# Designing a minibinder against an archaeal ACT domain

The target is an ACT domain-containing protein from Nitrososphaerota, and the sequence used here may represent only one domain of it. The binding site takes in the edge of a β-sheet, the face of that sheet and a neighbouring helix. An 87-residue minibinder starts with its second strand along the edge, its first helix against the target's helix and its second helix across the sheet.

Target sequence: MKRKYLVLVEAYFQPNILEKLVGFLRRRNYEYRRLTFTKISDEHAVIIFEVSCNDYELEQLMKNYQGFPEVIKVEFCKTLEDVSALELSEEVVHLSKNIL

Starting binder: GKKKKLIVYIYKLPDGFTIYTFEFIDDDDDEDLDDDELLKIIRNIAKNGPPNDDFEVKSDDEDDDEELKKWVKLALKVIEKLEKKLQ

The predicted pose of the binder on its target:
Amino acid sequence: MKRKYLVLVEAYFQPNILEKLVGFLRRRNYEYRRLTFTKISDEHAVIIFEVSCNDYELEQLMKNYQGFPEVIKVEFCKTLEDVSALELSEEVVHLSKNIL
Amino acid sequence: GKKKKLIVYIYKLPDGFTIYTFEFIDDDDDEDLDDDELLKIIRNIAKNGPPNDDFEVKSDDEDDDEELKKWVKLALKVIEKLEKKLQ
């Protein structure tokens, strides 16, 4: 049974980190659509994406990502529960659009 | 140029953060990008930032706005928590 999971990766920034993470998803045929990347400093990056998979596929994803030397931490949560629990201000969303 | 395999959204925050959201379109019978080309583009954007003139950096469909808004809200909240931890 597939569920939507939000996966968060904290990593040391290296130019090829996204290539490694996304390459894994594509080679293993994980179902995903959006991935958010940001550098939070010169040496650290955060990557966030939603994946549709069963629990075993999620465990494999977590295990493989934690094996990359650049990866500091991998976390996940159920996207439906988190989305409905998030009450972000309209101000934050509005600011993000205004900058573009 | 209509590229459907990868859409890059750039959000610049007042605090100096730049957030890149990549949207991958998997239902393409379009053969413009294969996996190797897509991964090279992503690596280049992570390294150098997007070449704004070469990509259509926007979401222009009203139907995707609400889902994208929810995604951006979630990502910003997670990033805010992590910024607090890493600084």

Every structure and every effect on binding described here is a computational prediction, with no measurement behind it. Each candidate is made from the running best, initially the starting binder, and compared with it. All substitutions are in the binder.

## The sheet edge and the helix beside it

The first candidate combines Ile10Val, Glu23Arg and Leu38Ser, and is predicted to bind far more weakly than the running best. No reliable complex emerges, so only the original contacts can guide us. Binder Glu23 forms salt bridges with target Arg33 and Arg34, and an arginine in its place would probably be repelled. Serine also gives up the packing of Leu38 on target Arg26, while Ile10 has no stable contact at this stage. The three effects cannot be separated.

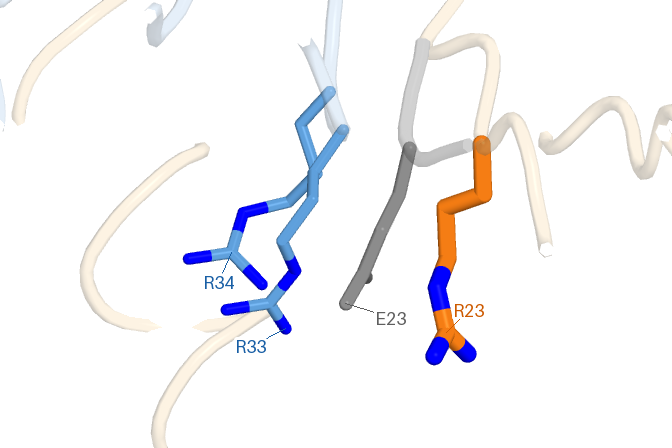
Glu23Arg beside target Arg33 and Arg34, with the old side chain gray, the new one orange and target residues blue. The close-ups each come from a single predicted structure, whose polar contacts are dashed; some don't hold up in repeat predictions, and the text doesn't count them.

In the modelled complex, Tyr20Pro with Leu39Ile greatly reduces affinity, and the binder's position becomes uncertain. Binder Tyr20 rests on target Phe37 and pairs with it through backbone hydrogen bonding. Proline lacks the amide hydrogen and fits poorly in a strand, which makes it a likely culprit. Isoleucine may also fit less well than Leu39 against target Glu19, Val22 and Gly23.

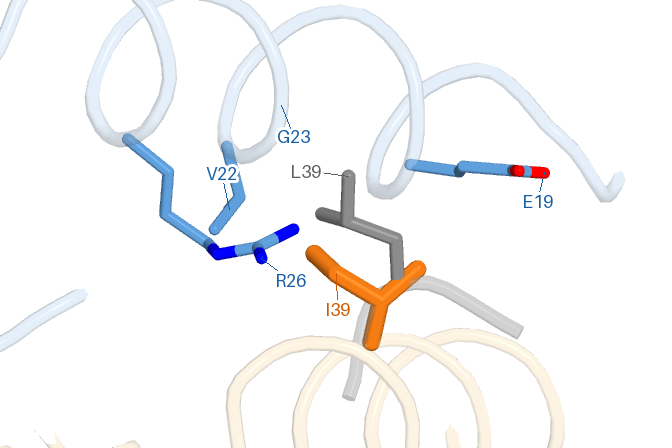
Leu39Ile with target Glu19, Val22, Gly23 and Arg26.

In the Tyr11Met, Leu39Asn variant, predicted recognition of the target is poorer than in the running best. Again there is no dependable arrangement to inspect. Binder Tyr11 has no stable target contact beforehand, so suspicion falls on position 39, where a small polar amide replaces a hydrophobic side chain lying against the target's helix.

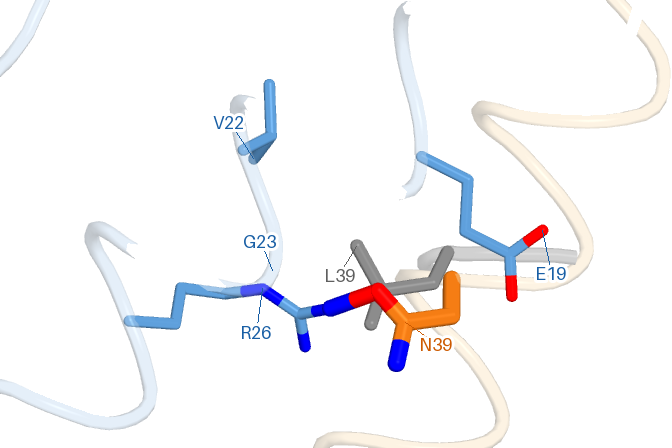
Leu39Asn with target Glu19, Val22, Gly23 and Arg26.

## The second helix and the pairing strand

When Lys69Met and Lys70Asn are introduced into the running best, predicted binding holds steady. Neither position in the second helix contacts the target consistently, before or after, which probably explains the tolerance. The binder shifts, and its Arg43 stops packing on target Asn16. The running best remains the starting design.

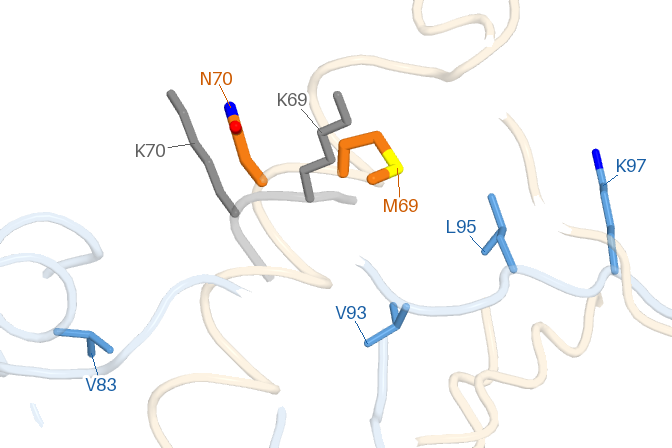
Lys69Met and Lys70Asn with target Val83, Val93, Leu95 and Lys97.

The pair Phe22Met and Arg43Leu seems, by prediction, to hurt binding, and yields no trustworthy complex. Binder Phe22 packs on target Leu18 while its backbone pairs with target Leu35. Methionine could keep the pairing but is more flexible and lacks the flat ring. Leucine at 43 cannot reproduce the arginine's salt bridge to target Glu19. Either loss could be responsible.

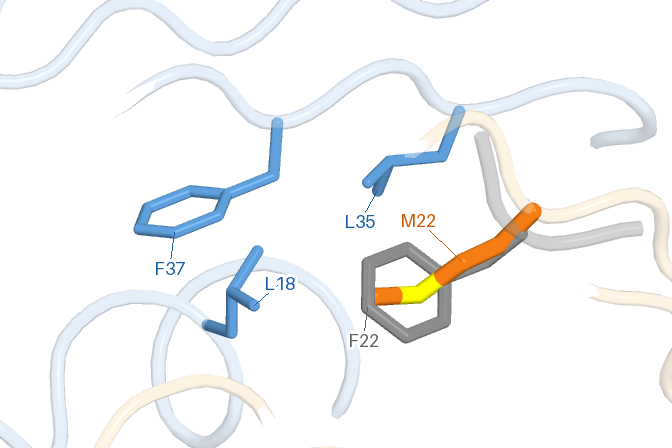
Phe22Met with target Leu18, Leu35 and Phe37.

The computed consequence of Ile19Val with Lys69Met is preserved binding. Isoleucine and valine are both β-branched and well suited to a strand, and each only grazes target Thr36, Phe37 and Thr38. Binder Met69 again finds no lasting partner. The binder shifts without gaining an advantage, and neither substitution is kept.

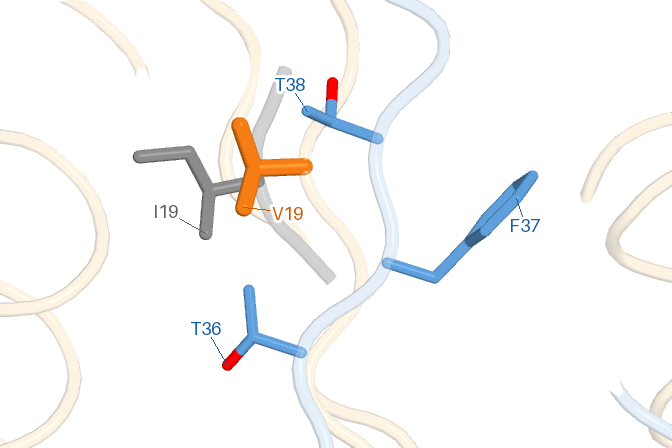
Ile19Val with target Thr36, Phe37 and Thr38.

The next candidate carries Phe24Val, Trp71Gln and Leu74Asp, and is expected to bind far more weakly than the running best. It has no well-defined bound position. Binder Trp71 ordinarily packs against target Leu6, Arg34, Ile48, Phe49 and Glu50 and hydrogen-bonds to Thr36, a surface too broad for glutamine to cover. Valine shortens the reach of position 24 toward target Val22 and Tyr32, and aspartate puts a charge where Leu74 meets target Leu6. Stripping so much hydrophobic surface at once plausibly explains the decline.

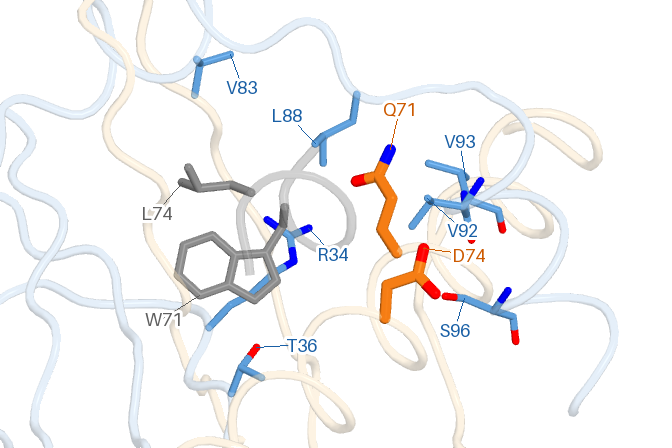
Trp71Gln and Leu74Asp, laid onto the earlier design's pose, with target Arg34, Thr36, Val83, Leu88, Val92, Val93 and Ser96.

## Around the target's helix

For the modelled complex, Lys47Glu with Glu83Lys is an affinity-enhancing change. Binder residue 47 packs on target Pro15 as either lysine or glutamate, and residue 83 has no stable contact in either form. The contacts therefore do not explain the gain, although longer-range electrostatics might contribute. Both substitutions enter the running best.

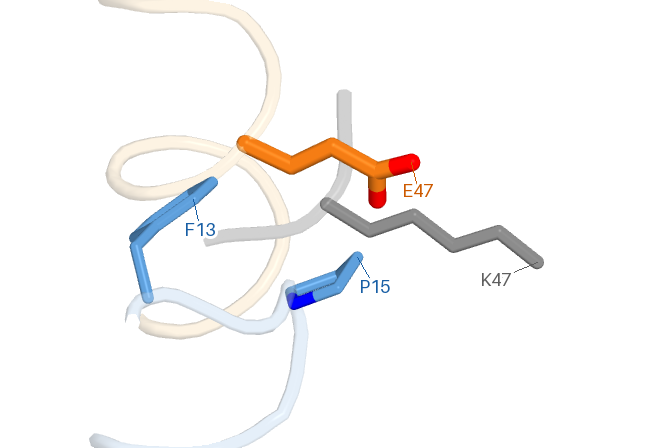
Lys47Glu with target Phe13 and Pro15.

In the Leu39Tyr, Leu76Pro variant, predicted recognition is far poorer than in the running best. Binder Tyr39 keeps the leucine's partners and also reaches target Arg26. Elsewhere, binder Thr21 and Arg43 lose their packing on target Arg34 and Asn16, respectively, and binder Glu67 approaches the like-charged target Glu50. Position 76 makes no lasting contact, but proline there probably distorts the second helix, so the tyrosine cannot be judged alone.

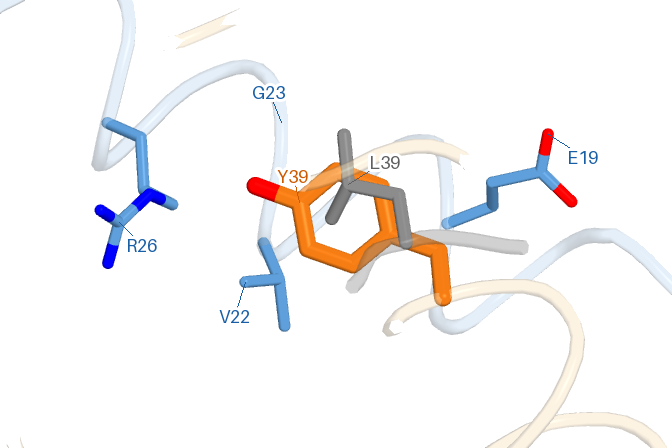
Leu39Tyr with target Glu19, Val22, Gly23 and Arg26.

When Phe17Thr, Ile42Leu and Leu68Ile are introduced, predicted binding improves. In the running best, binder Ile42 packs only on target Leu18, whereas leucine reaches both Leu18 and Val22. Leucine also favors helices more than isoleucine does, so it is a plausible source of the gain, though an unproven one. Thr17 gives up the phenylalanine's packing on target Ile40, residue 68 still only brushes target Arg34, and binder Thr21 no longer packs on that arginine. All three substitutions are carried forward.

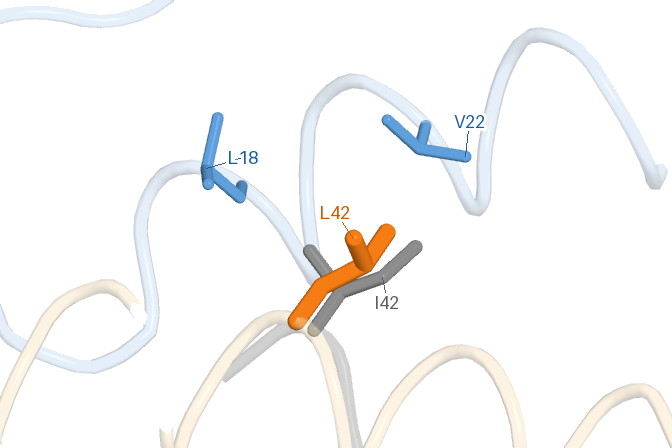
Ile42Leu with target Leu18 and Val22.

Together, Phe24Asn, Asp54Glu and Lys58Arg appear in the model to hurt binding. Binder Phe24 packs on target Val22 and Tyr32 and pairs with the backbone of Arg33, while asparagine retains only a glancing contact with Arg33. The two conservative loop substitutions lose just a faint contact with target Lys97 and Asn98 and an unfavorable approach to Lys97. Loss of the aromatic ring is the likeliest cause, consistent with the earlier candidate containing Val24.

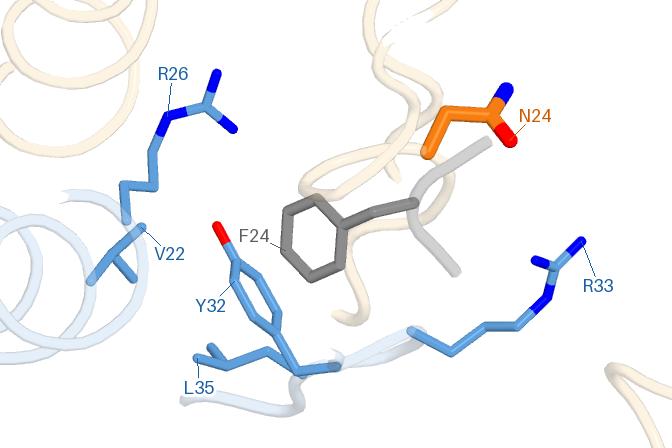
Phe24Asn with target Val22, Arg26, Tyr32, Arg33 and Leu35.

## The margins of the interface

The predicted consequence of Ile41His, Lys73Ser and Val78Leu is preserved binding. Binder residue 78 stays on target Ile48 and exchanges Leu8 for Leu6, one hydrophobic partner for another. Ser73 loses most of the lysine's contact with target Leu88, His41 loses a faint one with target Leu100, and binder Ile19 now packs on target Thr38. These small changes may cancel, and none is retained.

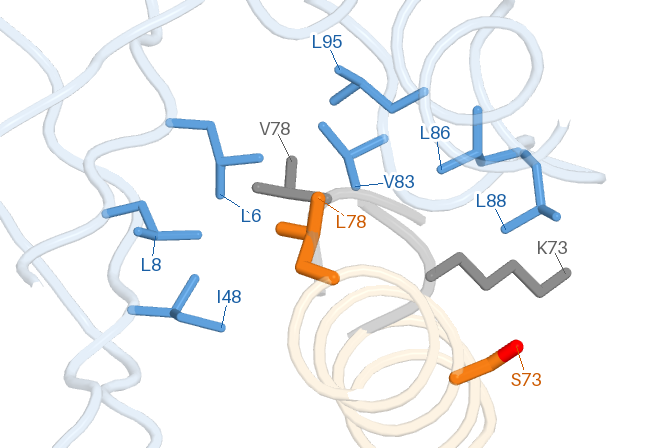
Val78Leu and Lys73Ser with target Leu6, Leu8, Ile48, Val83, Leu86, Leu88 and Leu95.

A candidate with Ile41Leu and Asp64Glu is computed to bind about as strongly as the running best. Binder Leu41 packs on target Leu100, which isoleucine only skims, and residue 64 has no stable partner in either form. The added contact at the very end of the target chain apparently counts for little, and the running best stands.

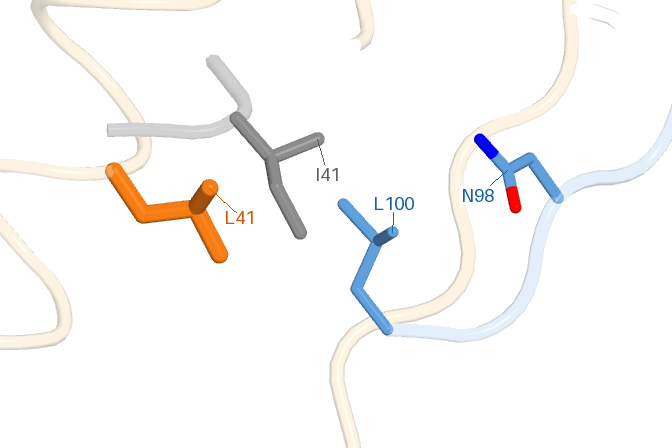
Ile41Leu with target Asn98 and Leu100.

In the modelled complex, the combination of Tyr20Trp, Glu56Leu and Lys70Asp is affinity-neutral and is not adopted. Binder Trp20 keeps both the backbone pairing and the packing with target Phe37. Alongside the proline result, this suggests that the position accepts another aromatic ring provided the strand pairing survives. Residue 56 moves its slight contact from target Lys97 to Asn98, residue 70 remains without a partner, and binder Lys73 stops packing on target Leu88.

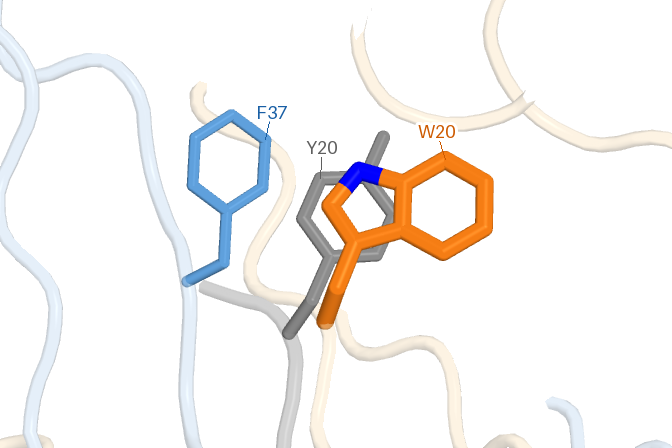
Tyr20Trp with target Phe37.

## The face of the sheet

In the Lys4Val, Ala75Met variant, predicted recognition improves over the running best. Valine removes a positive charge near target Arg26 and packs against that residue instead. Met75 keeps the alanine's contact with target Thr36 and extends to Ile48, probably filling space over the sheet. The binder shifts, and its Lys2 gains a backbone hydrogen bond to Arg26, while its Leu38, Lys73 and Leu74 lose packing on target Arg26, Leu88 and Leu6, respectively. Either substitution could supply the benefit, and both are kept.

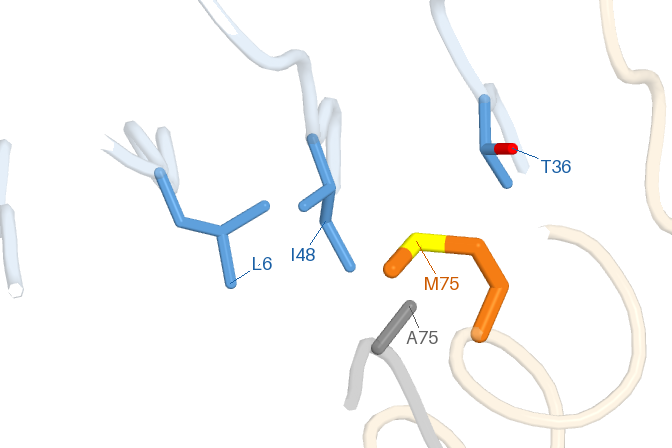
Ala75Met with target Leu6, Thr36 and Ile48.

When Lys2Arg, Leu74Ser and Lys81Arg are introduced, predicted binding holds steady, leaving the running best unchanged. Binder Arg2 keeps the backbone hydrogen bond to target Arg26 but brings like charges together, while Arg81 gains a salt bridge to target Glu87. Residue 74 moves from target Val83 to Leu80. A large hydrophobic side chain seems dispensable there in this setting, so the earlier decline with Asp74 may reflect its charge or its companion substitutions.

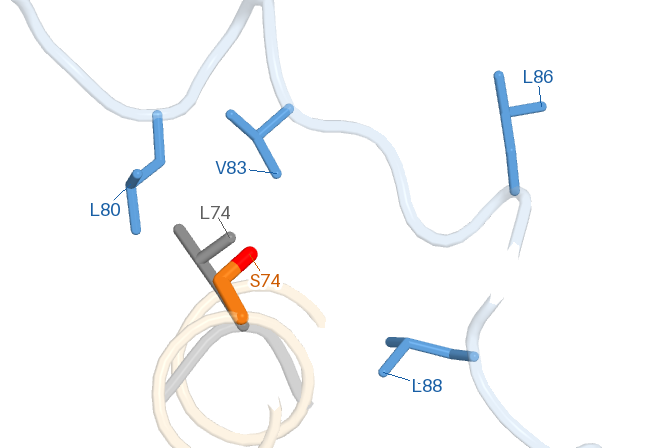
Leu74Ser with target Leu80, Val83, Leu86 and Leu88.

The set Phe55His, Ser59Glu and Met75Phe is predicted to hurt binding. Binder Phe75 touches more of the sheet than methionine does, adding target Phe37, Thr38 and Val46, and nearby helix residues also gain packing. However, His55 loses the phenylalanine's packing on target Asn98, Glu59 loses a slight contact with target Leu95, and binder Glu23 loses its salt bridge to target Arg33. The rigid ring may be too bulky, or the loop substitutions may carry the cost.

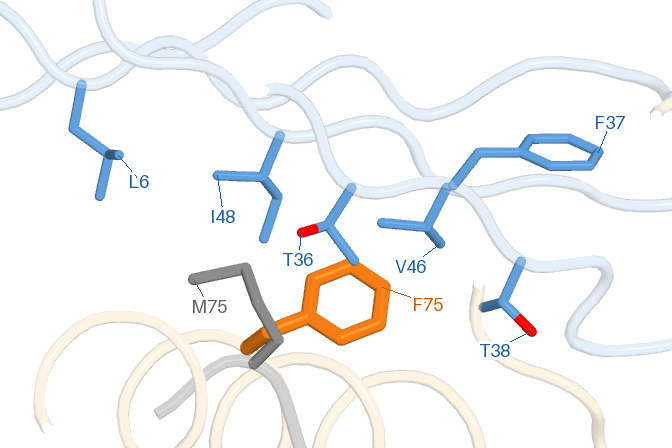
Met75Phe with target Leu6, Thr36, Phe37, Thr38, Val46 and Ile48.

## The interface as a whole

The best design overall carries Lys4Val, Phe17Thr, Ile42Leu, Lys47Glu, Leu68Ile, Ala75Met and Glu83Lys. It is predicted to bind far better than the starting design, with a confidently modelled interface.

Final binder: GKKVKLIVYIYKLPDGTTIYTFEFIDDDDDEDLDDDELLKILRNIAENGPPNDDFEVKSDDEDDDEEIKKWVKLMLKVIEKLKKKLQ

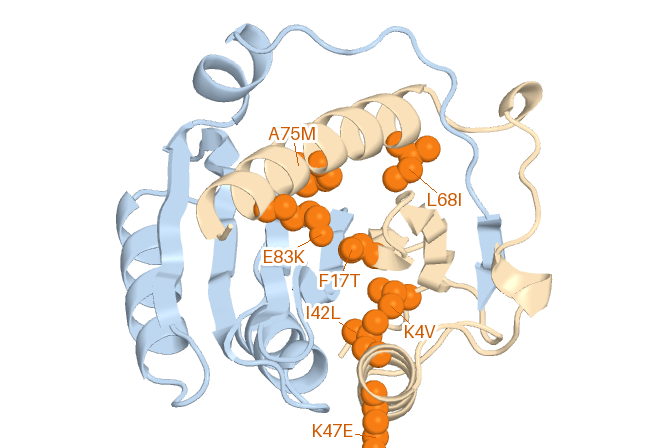
The final complex, with the target pale blue, the binder pale orange and side chains that differ from the start shown as orange spheres.

The predictions favor a binder that extends the target's sheet at both ends of its own. Binder residues 20, 22 and 24 pair with target Phe37, Leu35 and Arg33, and do best with aromatic side chains. In the final model, binder Leu6, Val8 and Ile10 also pair with target Leu100, Asn98 and Ser96.

Against the target's helix, the favored residues are leucines at binder positions 39 and 42. Over the sheet, they are tryptophan at 71, methionine at 75 and an aliphatic residue at 78. Charge is best kept complementary, with Glu23 facing target Arg33 and Arg34, Arg43 facing target Glu19, and acidic Asp35 and neutral Val4 beside target Arg26. Binder positions 69 and 70 tolerate varied chemistry.

Because the substitutions come in groups, these preferences remain inferences. The predictions argue against proline in the pairing strand or second helix, positive charge beside the target's arginines, and small or polar replacements at binder positions 24, 39 and 71. They also give no reason to add bulk merely to touch more of the target.